User: The target is NFATC2-interacting protein from Percomorphaceae, possibly a single domain of it.

Target sequence: MAAEDSSATKSSSSLTVRLQSKDRDSSQEFSLHRDAPLGSIFSQYMSKMSAPAKSKVRFHFDGCKVTDRQTPAQLDMEDGDIIEVWT

Starting minibinder: QSRRKKRLRRRLLRRIKRLRKEKKKVIKAIAASSSAAGKRKLEKEKERIRRIRRRLSMIAFRL

Predicted starting complex, target first:
């Protein structure tokens, strides 16, 4: 019986990130591995948006612009952290 | 949506940056600690800093 969830943080190195839109006062939560690029959830968030809307959307964490290649681990994100969606 | 809101948001973001720096110092102290009791105390401080930062981030976004 191998390693348990005693590594102190999360159950499986996955975390929940909330994408919060200020303009619409709405949010959507995503789960991803700490080492996964944020682009994966940005793409999911944008999947129902029109092409013009996609070209305007921006993502910020703690006041800094976030790129799709950055990962939660690189940004030192924690479970339940919020990414601001700007349109 | 005024200069007041922008000023408040900027102030919160500066405080968040200070908390992130403090968290890094606590993490280094945990790594340097040789006592289990000391590590446990520092882990609690790290968790406290995390909770405060998260709350401030949520407030700053709503401004």
């Amino acid at each position: 019986m191998a390693a348990e969830d005693s590594s102190a943080t999360k159950s499986s190195s996955s975390l929940t990130v909330r994408l919060q839109s200020k303009d619409r006062d709405s949010s959507q939560e995503f789960s991803l591995h700490r080492d996964a690029p944020l682009g994966s959830i940005f793409s999911q968030y944008m999947s129902k948006m029109s092409a013009p809307a996609k070209s305007k959307v921006r993502f910020h964490f703690d006041g800094c612009k976030v790129t799709d290649r950055q990962t939660p681990a690189q940004l030192d994100m924690e479970d339940g952290d919020i990414i601001e969606v700007w349109t | 949506q005024s200069r007041r809101k922008k000023r408040l948001r900027r102030r919160l973001l500066r405080r968040i940056k200070r908390l992130r720096k403090e968290k890094k110092k606590v993490i280094k102290a945990i790594a340097a600690s040789s006592s289990a009791a000391g590590k446990r105390k520092l882990e609690k401080e790290k968790e406290r800093i995390r909770r405060i930062r998260r709350r401030l981030s949520m407030i700053a976004f709503r401004l």

Model: Every structure and binding effect discussed here is computed, not measured.

User: What do K46R and R53L do in the binder's second helix?

Model: Predicted binding is much stronger, making this variant the current lead. Lys46 has no lasting contact, whereas Arg46 forms a salt bridge with target Asp76. Leu53 gives up arginine's salt bridges to target Asp62 and Asp81 and rests against Asp62, as binder Arg20 now does too. Either swap could be responsible.

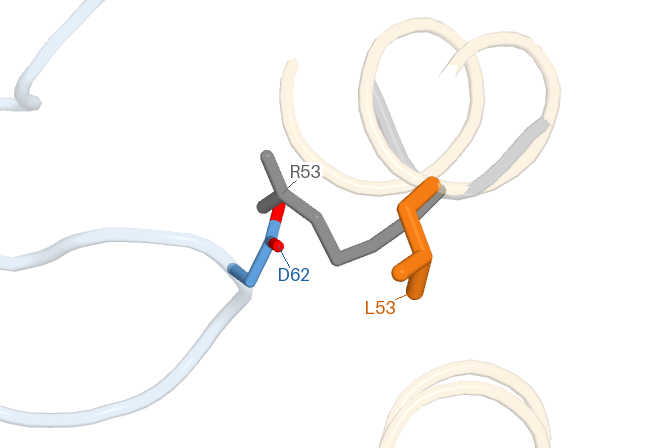
R53L beside target Asp62, with the old binder overlaid on the new pose: old side chain gray, new one orange, target residues blue. Only one of the repeated predictions is pictured each time, with dashes for its possible hydrogen bonds; the text counts only contacts that most of the models share.

User: How about R51H with F61H?

Model: The variant ranks far worse, with no reliable placement on the target. Binder Arg51 has no steady partner, but binder Phe61 lies against target Gln20, Ser21, Lys22, Glu84 and Trp86. The smaller, more polar histidine may suit that patch poorly.

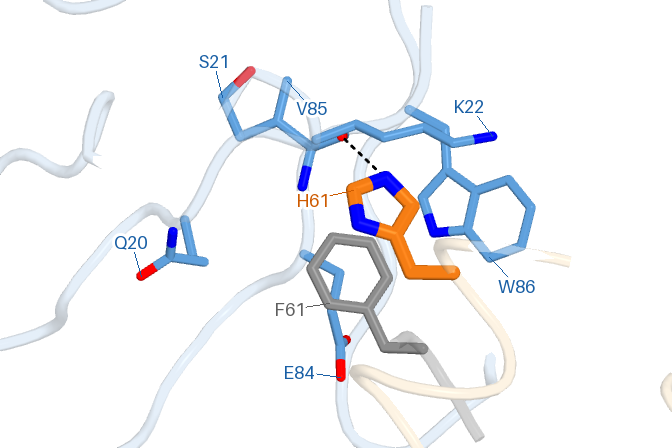
F61H among target Gln20, Lys22, Glu84 and Trp86.

User: And R50E with R54K?

Model: These are predicted to be very damaging, leaving the pose uncertain. In the lead, Arg50 forms salt bridges with target Asp76 and Glu78, and Arg54 with Asp81. Lysine keeps the positive charge, but glutamate would probably be repelled by this acidic loop.

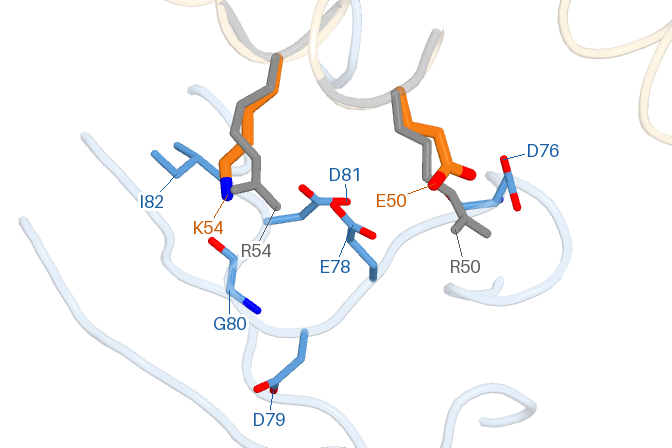
R50E and R54K on the earlier pose, near target Asp76, Glu78 and Asp81.

User: What about F61Y and R62F, near the end of helix 2?

Model: The calculation favors them, and this becomes the current lead. Binder Tyr61 covers much the same patch as phenylalanine and adds hydrogen bonds to the target backbone at Gln20, Lys22 and Val85. Binder Arg62 only grazes target Gln20 and Lys22, while Phe62 settles against both. Removing a positive charge beside Lys22 may also help.

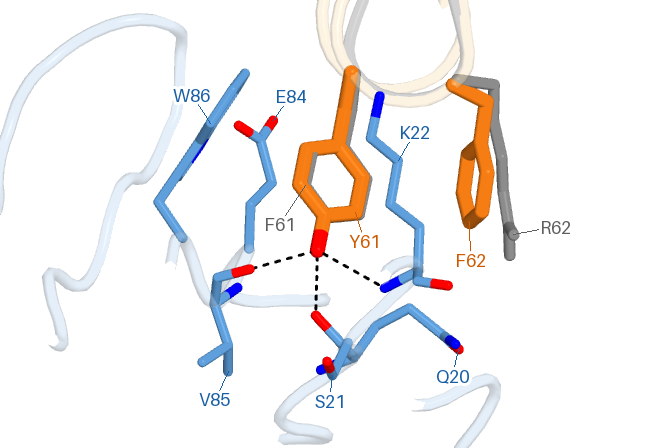
F61Y and R62F with target Gln20, Lys22, Val85 and Trp86.

User: What happens with K23E and Y61E?

Model: Predicted binding is far weaker, and no dependable pose emerges. Binder Lys23, on helix 1, pairs with target Asp62 and Asp76, so reversing its charge likely brings repulsion. Binder Glu61 also replaces a well-packed ring with an acid near target Glu84.

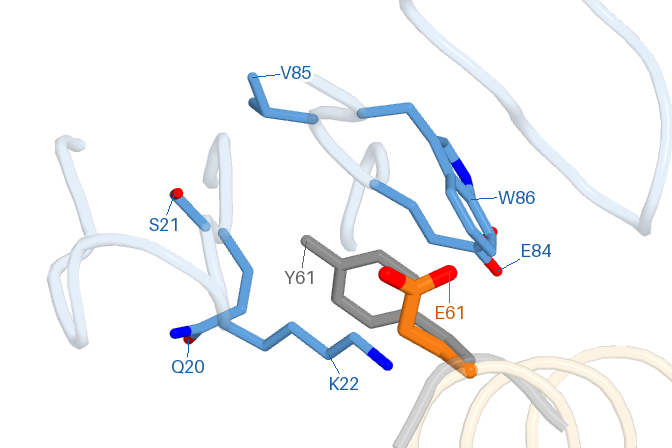
Y61E on the earlier pose, near target Lys22, Glu84 and Trp86.

User: Suppose we take E47Y, S57K, Y61Q and F62D?

Model: The set is strongly disfavored, with no credible docking. Removing binder Glu47 from beside target Glu78 should ease repulsion, and binder Ser57 has little contact to lose. The likelier cost is losing both rings over target Gln20 and Lys22, though lysine could also crowd position 57.

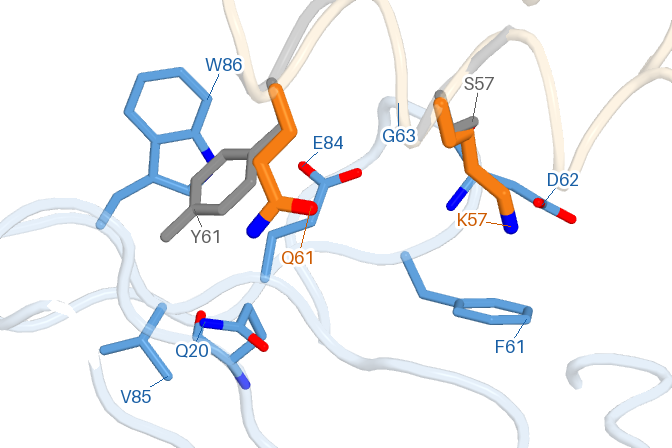
Y61Q and S57K on the earlier pose, near target Gln20, Asp62, Glu84 and Trp86.

User: How do R20H, L53V, R54K and M58L fare?

Model: They rank much worse, and the placement is uncertain. In the lead, Arg20 hydrogen-bonds to the backbone of target Asp62, Leu53 leans on that residue, Arg54 pairs with Asp62 and Asp81, and Met58 meets Ile82 and Glu84. Each replacement is shorter, so some may no longer reach.

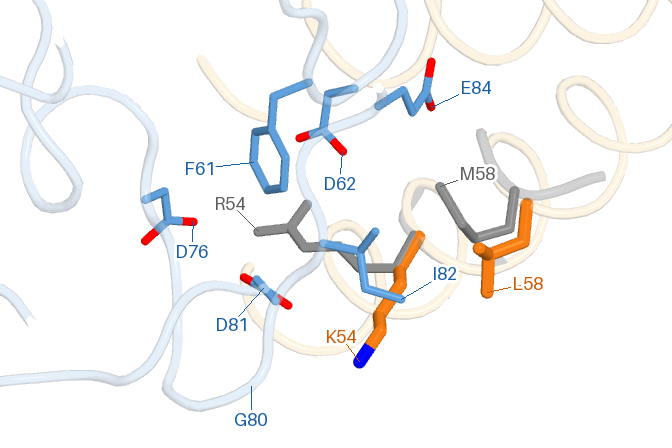
R54K and M58L on the earlier pose, near target Asp62, Asp81, Ile82 and Glu84.

User: What about R54Q, S57A, Y61I and F62Y?

Model: This combination is predicted to be highly damaging and gives no trustworthy pose. In the binder, Gln54 cannot keep arginine's salt bridges, and Ile61 lacks tyrosine's ring and hydroxyl. The other swaps look milder, but the effects cannot be separated.

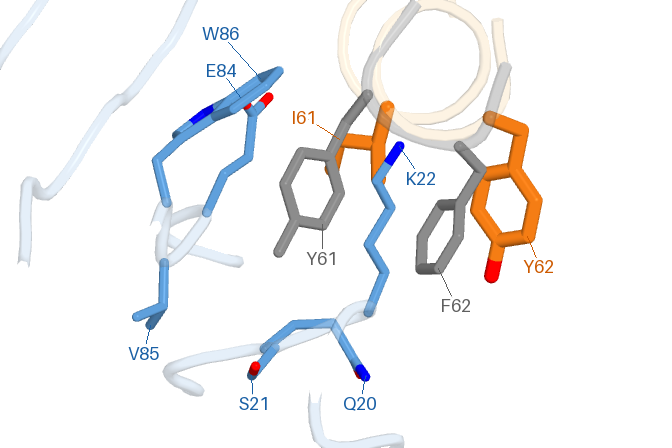
Y61I and F62Y on the earlier pose, near target Gln20, Lys22 and Trp86.

User: And E47F with L53Q?

Model: The calculation heavily disfavors the pair and finds no clear binding position. Binder Glu47 offers only a like charge near target Glu78, while Leu53 sits against target Asp62. Position 53 may need nonpolar packing, although the added phenylalanine could also be at fault.

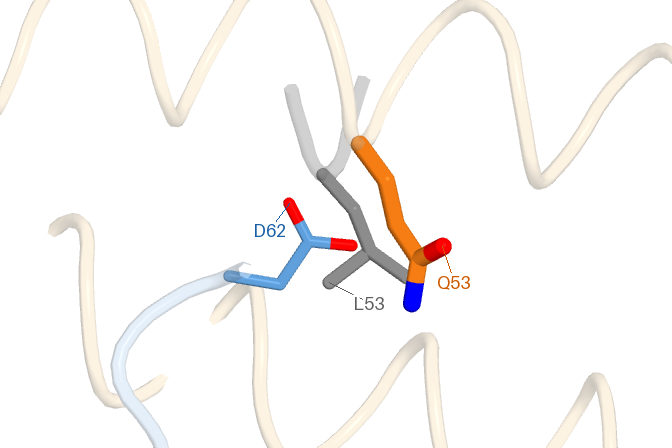
L53Q beside target Asp62.

User: What comes of I27T, R50K, R54S and Y61F?

Model: Predicted binding is much weaker, with the pose unresolved. Binder Ile27 only brushes target Asp76, and phenylalanine at 61 has already served in an earlier lead. Suspicion falls more on losing Arg50 and Arg54, since lysine and serine cannot reproduce their spread of hydrogen bonds to the target's acidic loop.

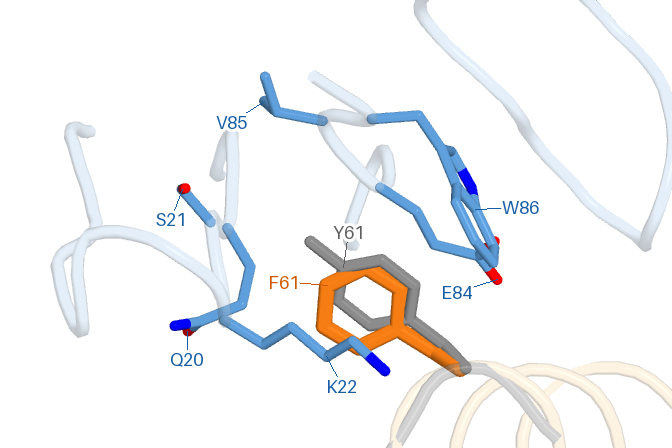
Y61F on the earlier pose, near target Gln20, Lys22, Val85 and Trp86.

User: How about R50W and Y61D?

Model: The variant ranks far below the lead and has no convincing pose. Tryptophan cannot form binder Arg50's salt bridges to target Asp76 and Glu78. Aspartate at binder position 61 is short and charged, probably a poor substitute for a ring against target Trp86.

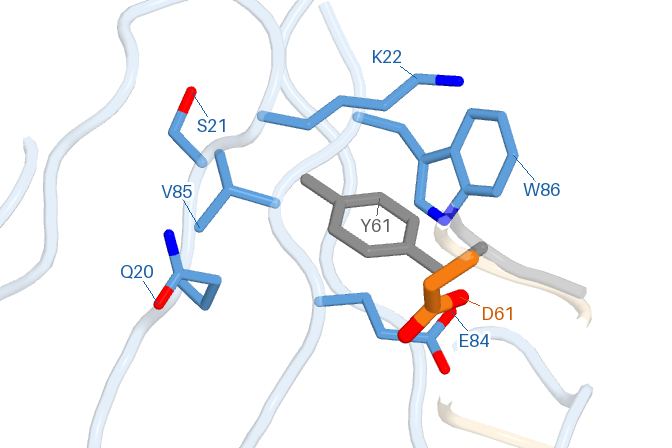
Y61D on the earlier pose, near target Lys22, Glu84 and Trp86.

User: And R50M with L63N?

Model: These are predicted to be severely damaging, again without a reliable pose. Binder Leu63, the terminal residue, hardly meets target Lys22, which points toward Arg50. Methionine keeps a long side chain but no charge, suggesting that length alone is not enough beside target Asp76 and Glu78.

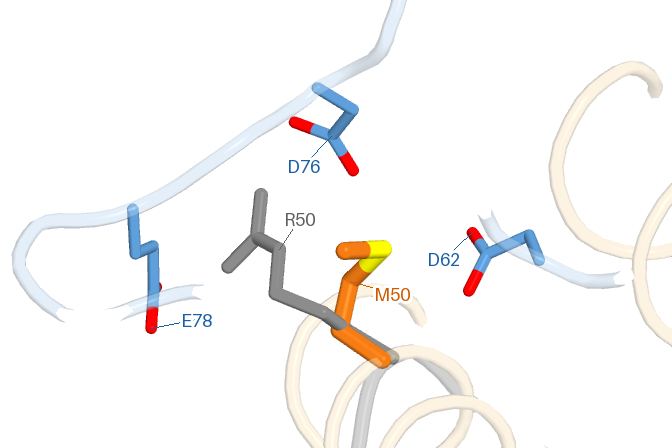
R50M on the earlier pose, near target Asp62, Asp76 and Glu78.

User: What do R9Q, E47R, R54Q and Y61L do?

Model: Together they are predicted to be advantageous, giving a new current lead. Binder Gln9 removes a positive charge near target Lys22 and lies against Trp86. Binder Arg47 has no steady contact, but removes a negative charge near target Glu78. Relieving these repulsions may offset losses elsewhere: Gln54 trades its salt bridges for a hydrogen bond to target Asp81, and Leu61 loses tyrosine's hydrogen bonds while still packing against target Gln20, Lys22 and Trp86. Since R54Q also appears in a disfavored variant, context evidently matters.

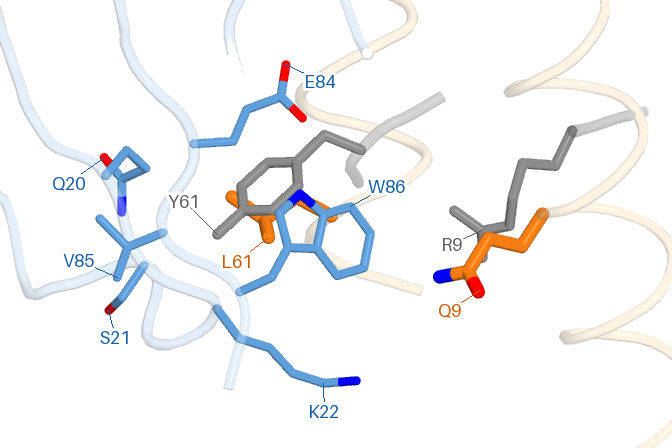
Y61L and R9Q with target Gln20, Ser21, Lys22 and Trp86.

User: What about I16T, L53I, S57A and L61F?

Model: This variant ranks worse. Binder Thr16 only skims target Asp62, where isoleucine packs, while Ile53 keeps its contact there. Binder Ala57 loses the hydrogen bond that Ser57 now makes to target Glu84. Binder Phe61 reaches further, to target Glu84 and Val85, but that apparently does not compensate.

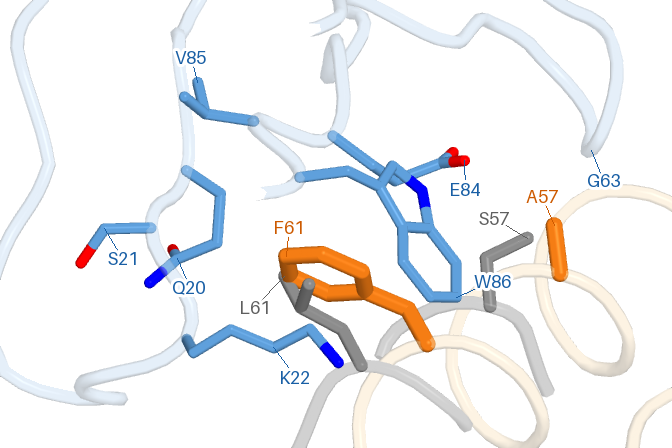
L61F and S57A near target Gln20, Gly63, Glu84 and Trp86.

User: And R46H with Q54H?

Model: The pair is strongly disfavored, and its placement is uncertain. In the lead, Arg46 bonds to the backbone of target Asp76 and pairs with Glu78, while Gln54 hydrogen-bonds to Asp81. Histidine, shorter than arginine and mostly neutral, probably cannot maintain the links at 46.

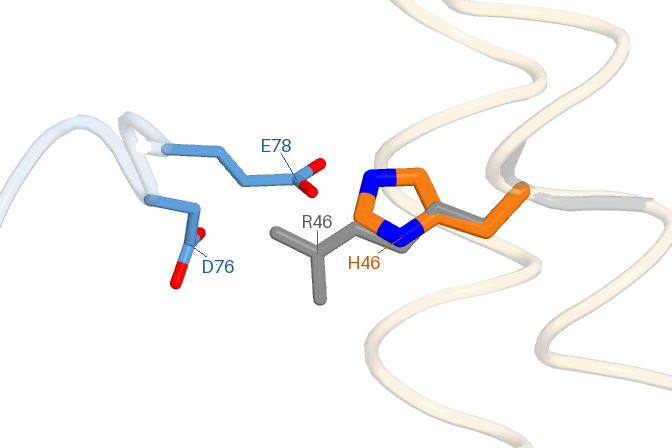
R46H on the earlier pose, near target Asp76 and Glu78.

User: How do I16S and L61F compare with the lead?

Model: Predicted binding is weaker. Binder Ser16 scarcely reaches target Asp62, and binder Arg20 also stops packing there. Binder Phe61 again broadens its contacts, but Gln9 leaves target Trp86. Both variants that shrink Ile16 also carry L61F, so either change could explain the decline.

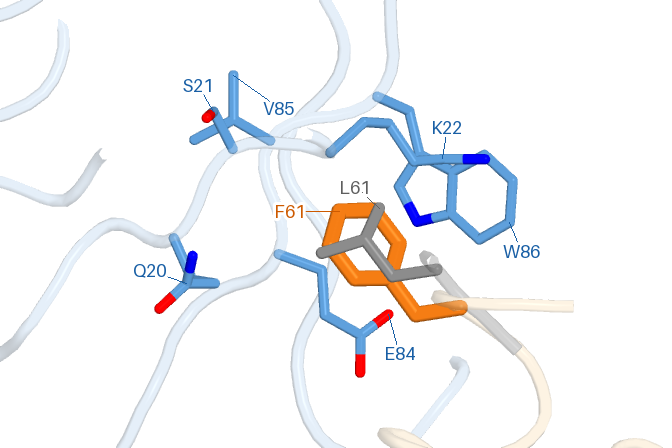
L61F among target Gln20, Lys22, Glu84 and Trp86.

User: Which design is best overall, and what does this target want?

Model: The current lead ranks far better than the start and has a confidently predicted interface. It carries R9Q, K46R, E47R, R53L, R54Q, F61L and R62F.

Final sequence: QSRRKKRLQRRLLRRIKRLRKEKKKVIKAIAASSSAAGKRKLEKERRRIRRILQRLSMIALFL

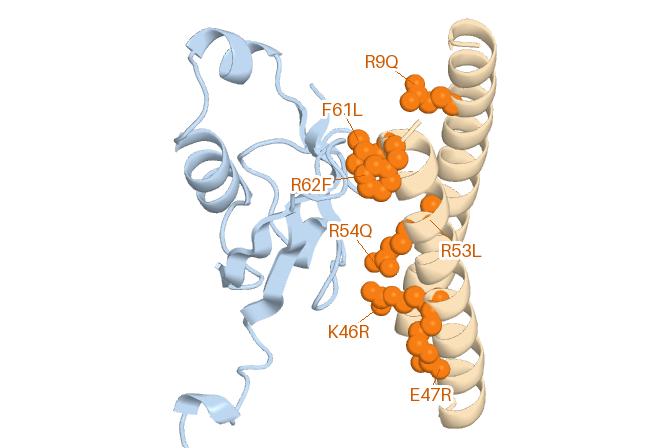
The final complex, target pale blue and binder pale orange, with side chains changed from the start as orange spheres.

The swaps all come in groups, so individual preferences are inferences. Facing the target's acidic loop around Asp76, Glu78 and Asp81, the predictions favor arginine at binder positions 46 and 50, and a hydrogen-bond donor such as glutamine or arginine at 54. Every variant replacing Arg50 ranks far worse, even with lysine.

Around target Asp62, they favor packing from binder Ile16, Arg20 and Leu53, plus a positive charge at 23. Binder Ser57 supplies a hydrogen bond to target Glu84, and Met58 covers Ile82.

Over target Gln20, Lys22 and Trp86, they favor a large, mostly nonpolar side chain at binder position 61, with Phe62 alongside and neutral Gln9 nearby. Leucine, tyrosine and phenylalanine at 61 each appear in a lead, whereas isoleucine appears only in a disfavored variant.

The predictions argue against acids at binder positions 23, 50 and 61, small polar residues at 16, and like charges facing target Lys22 or Glu78.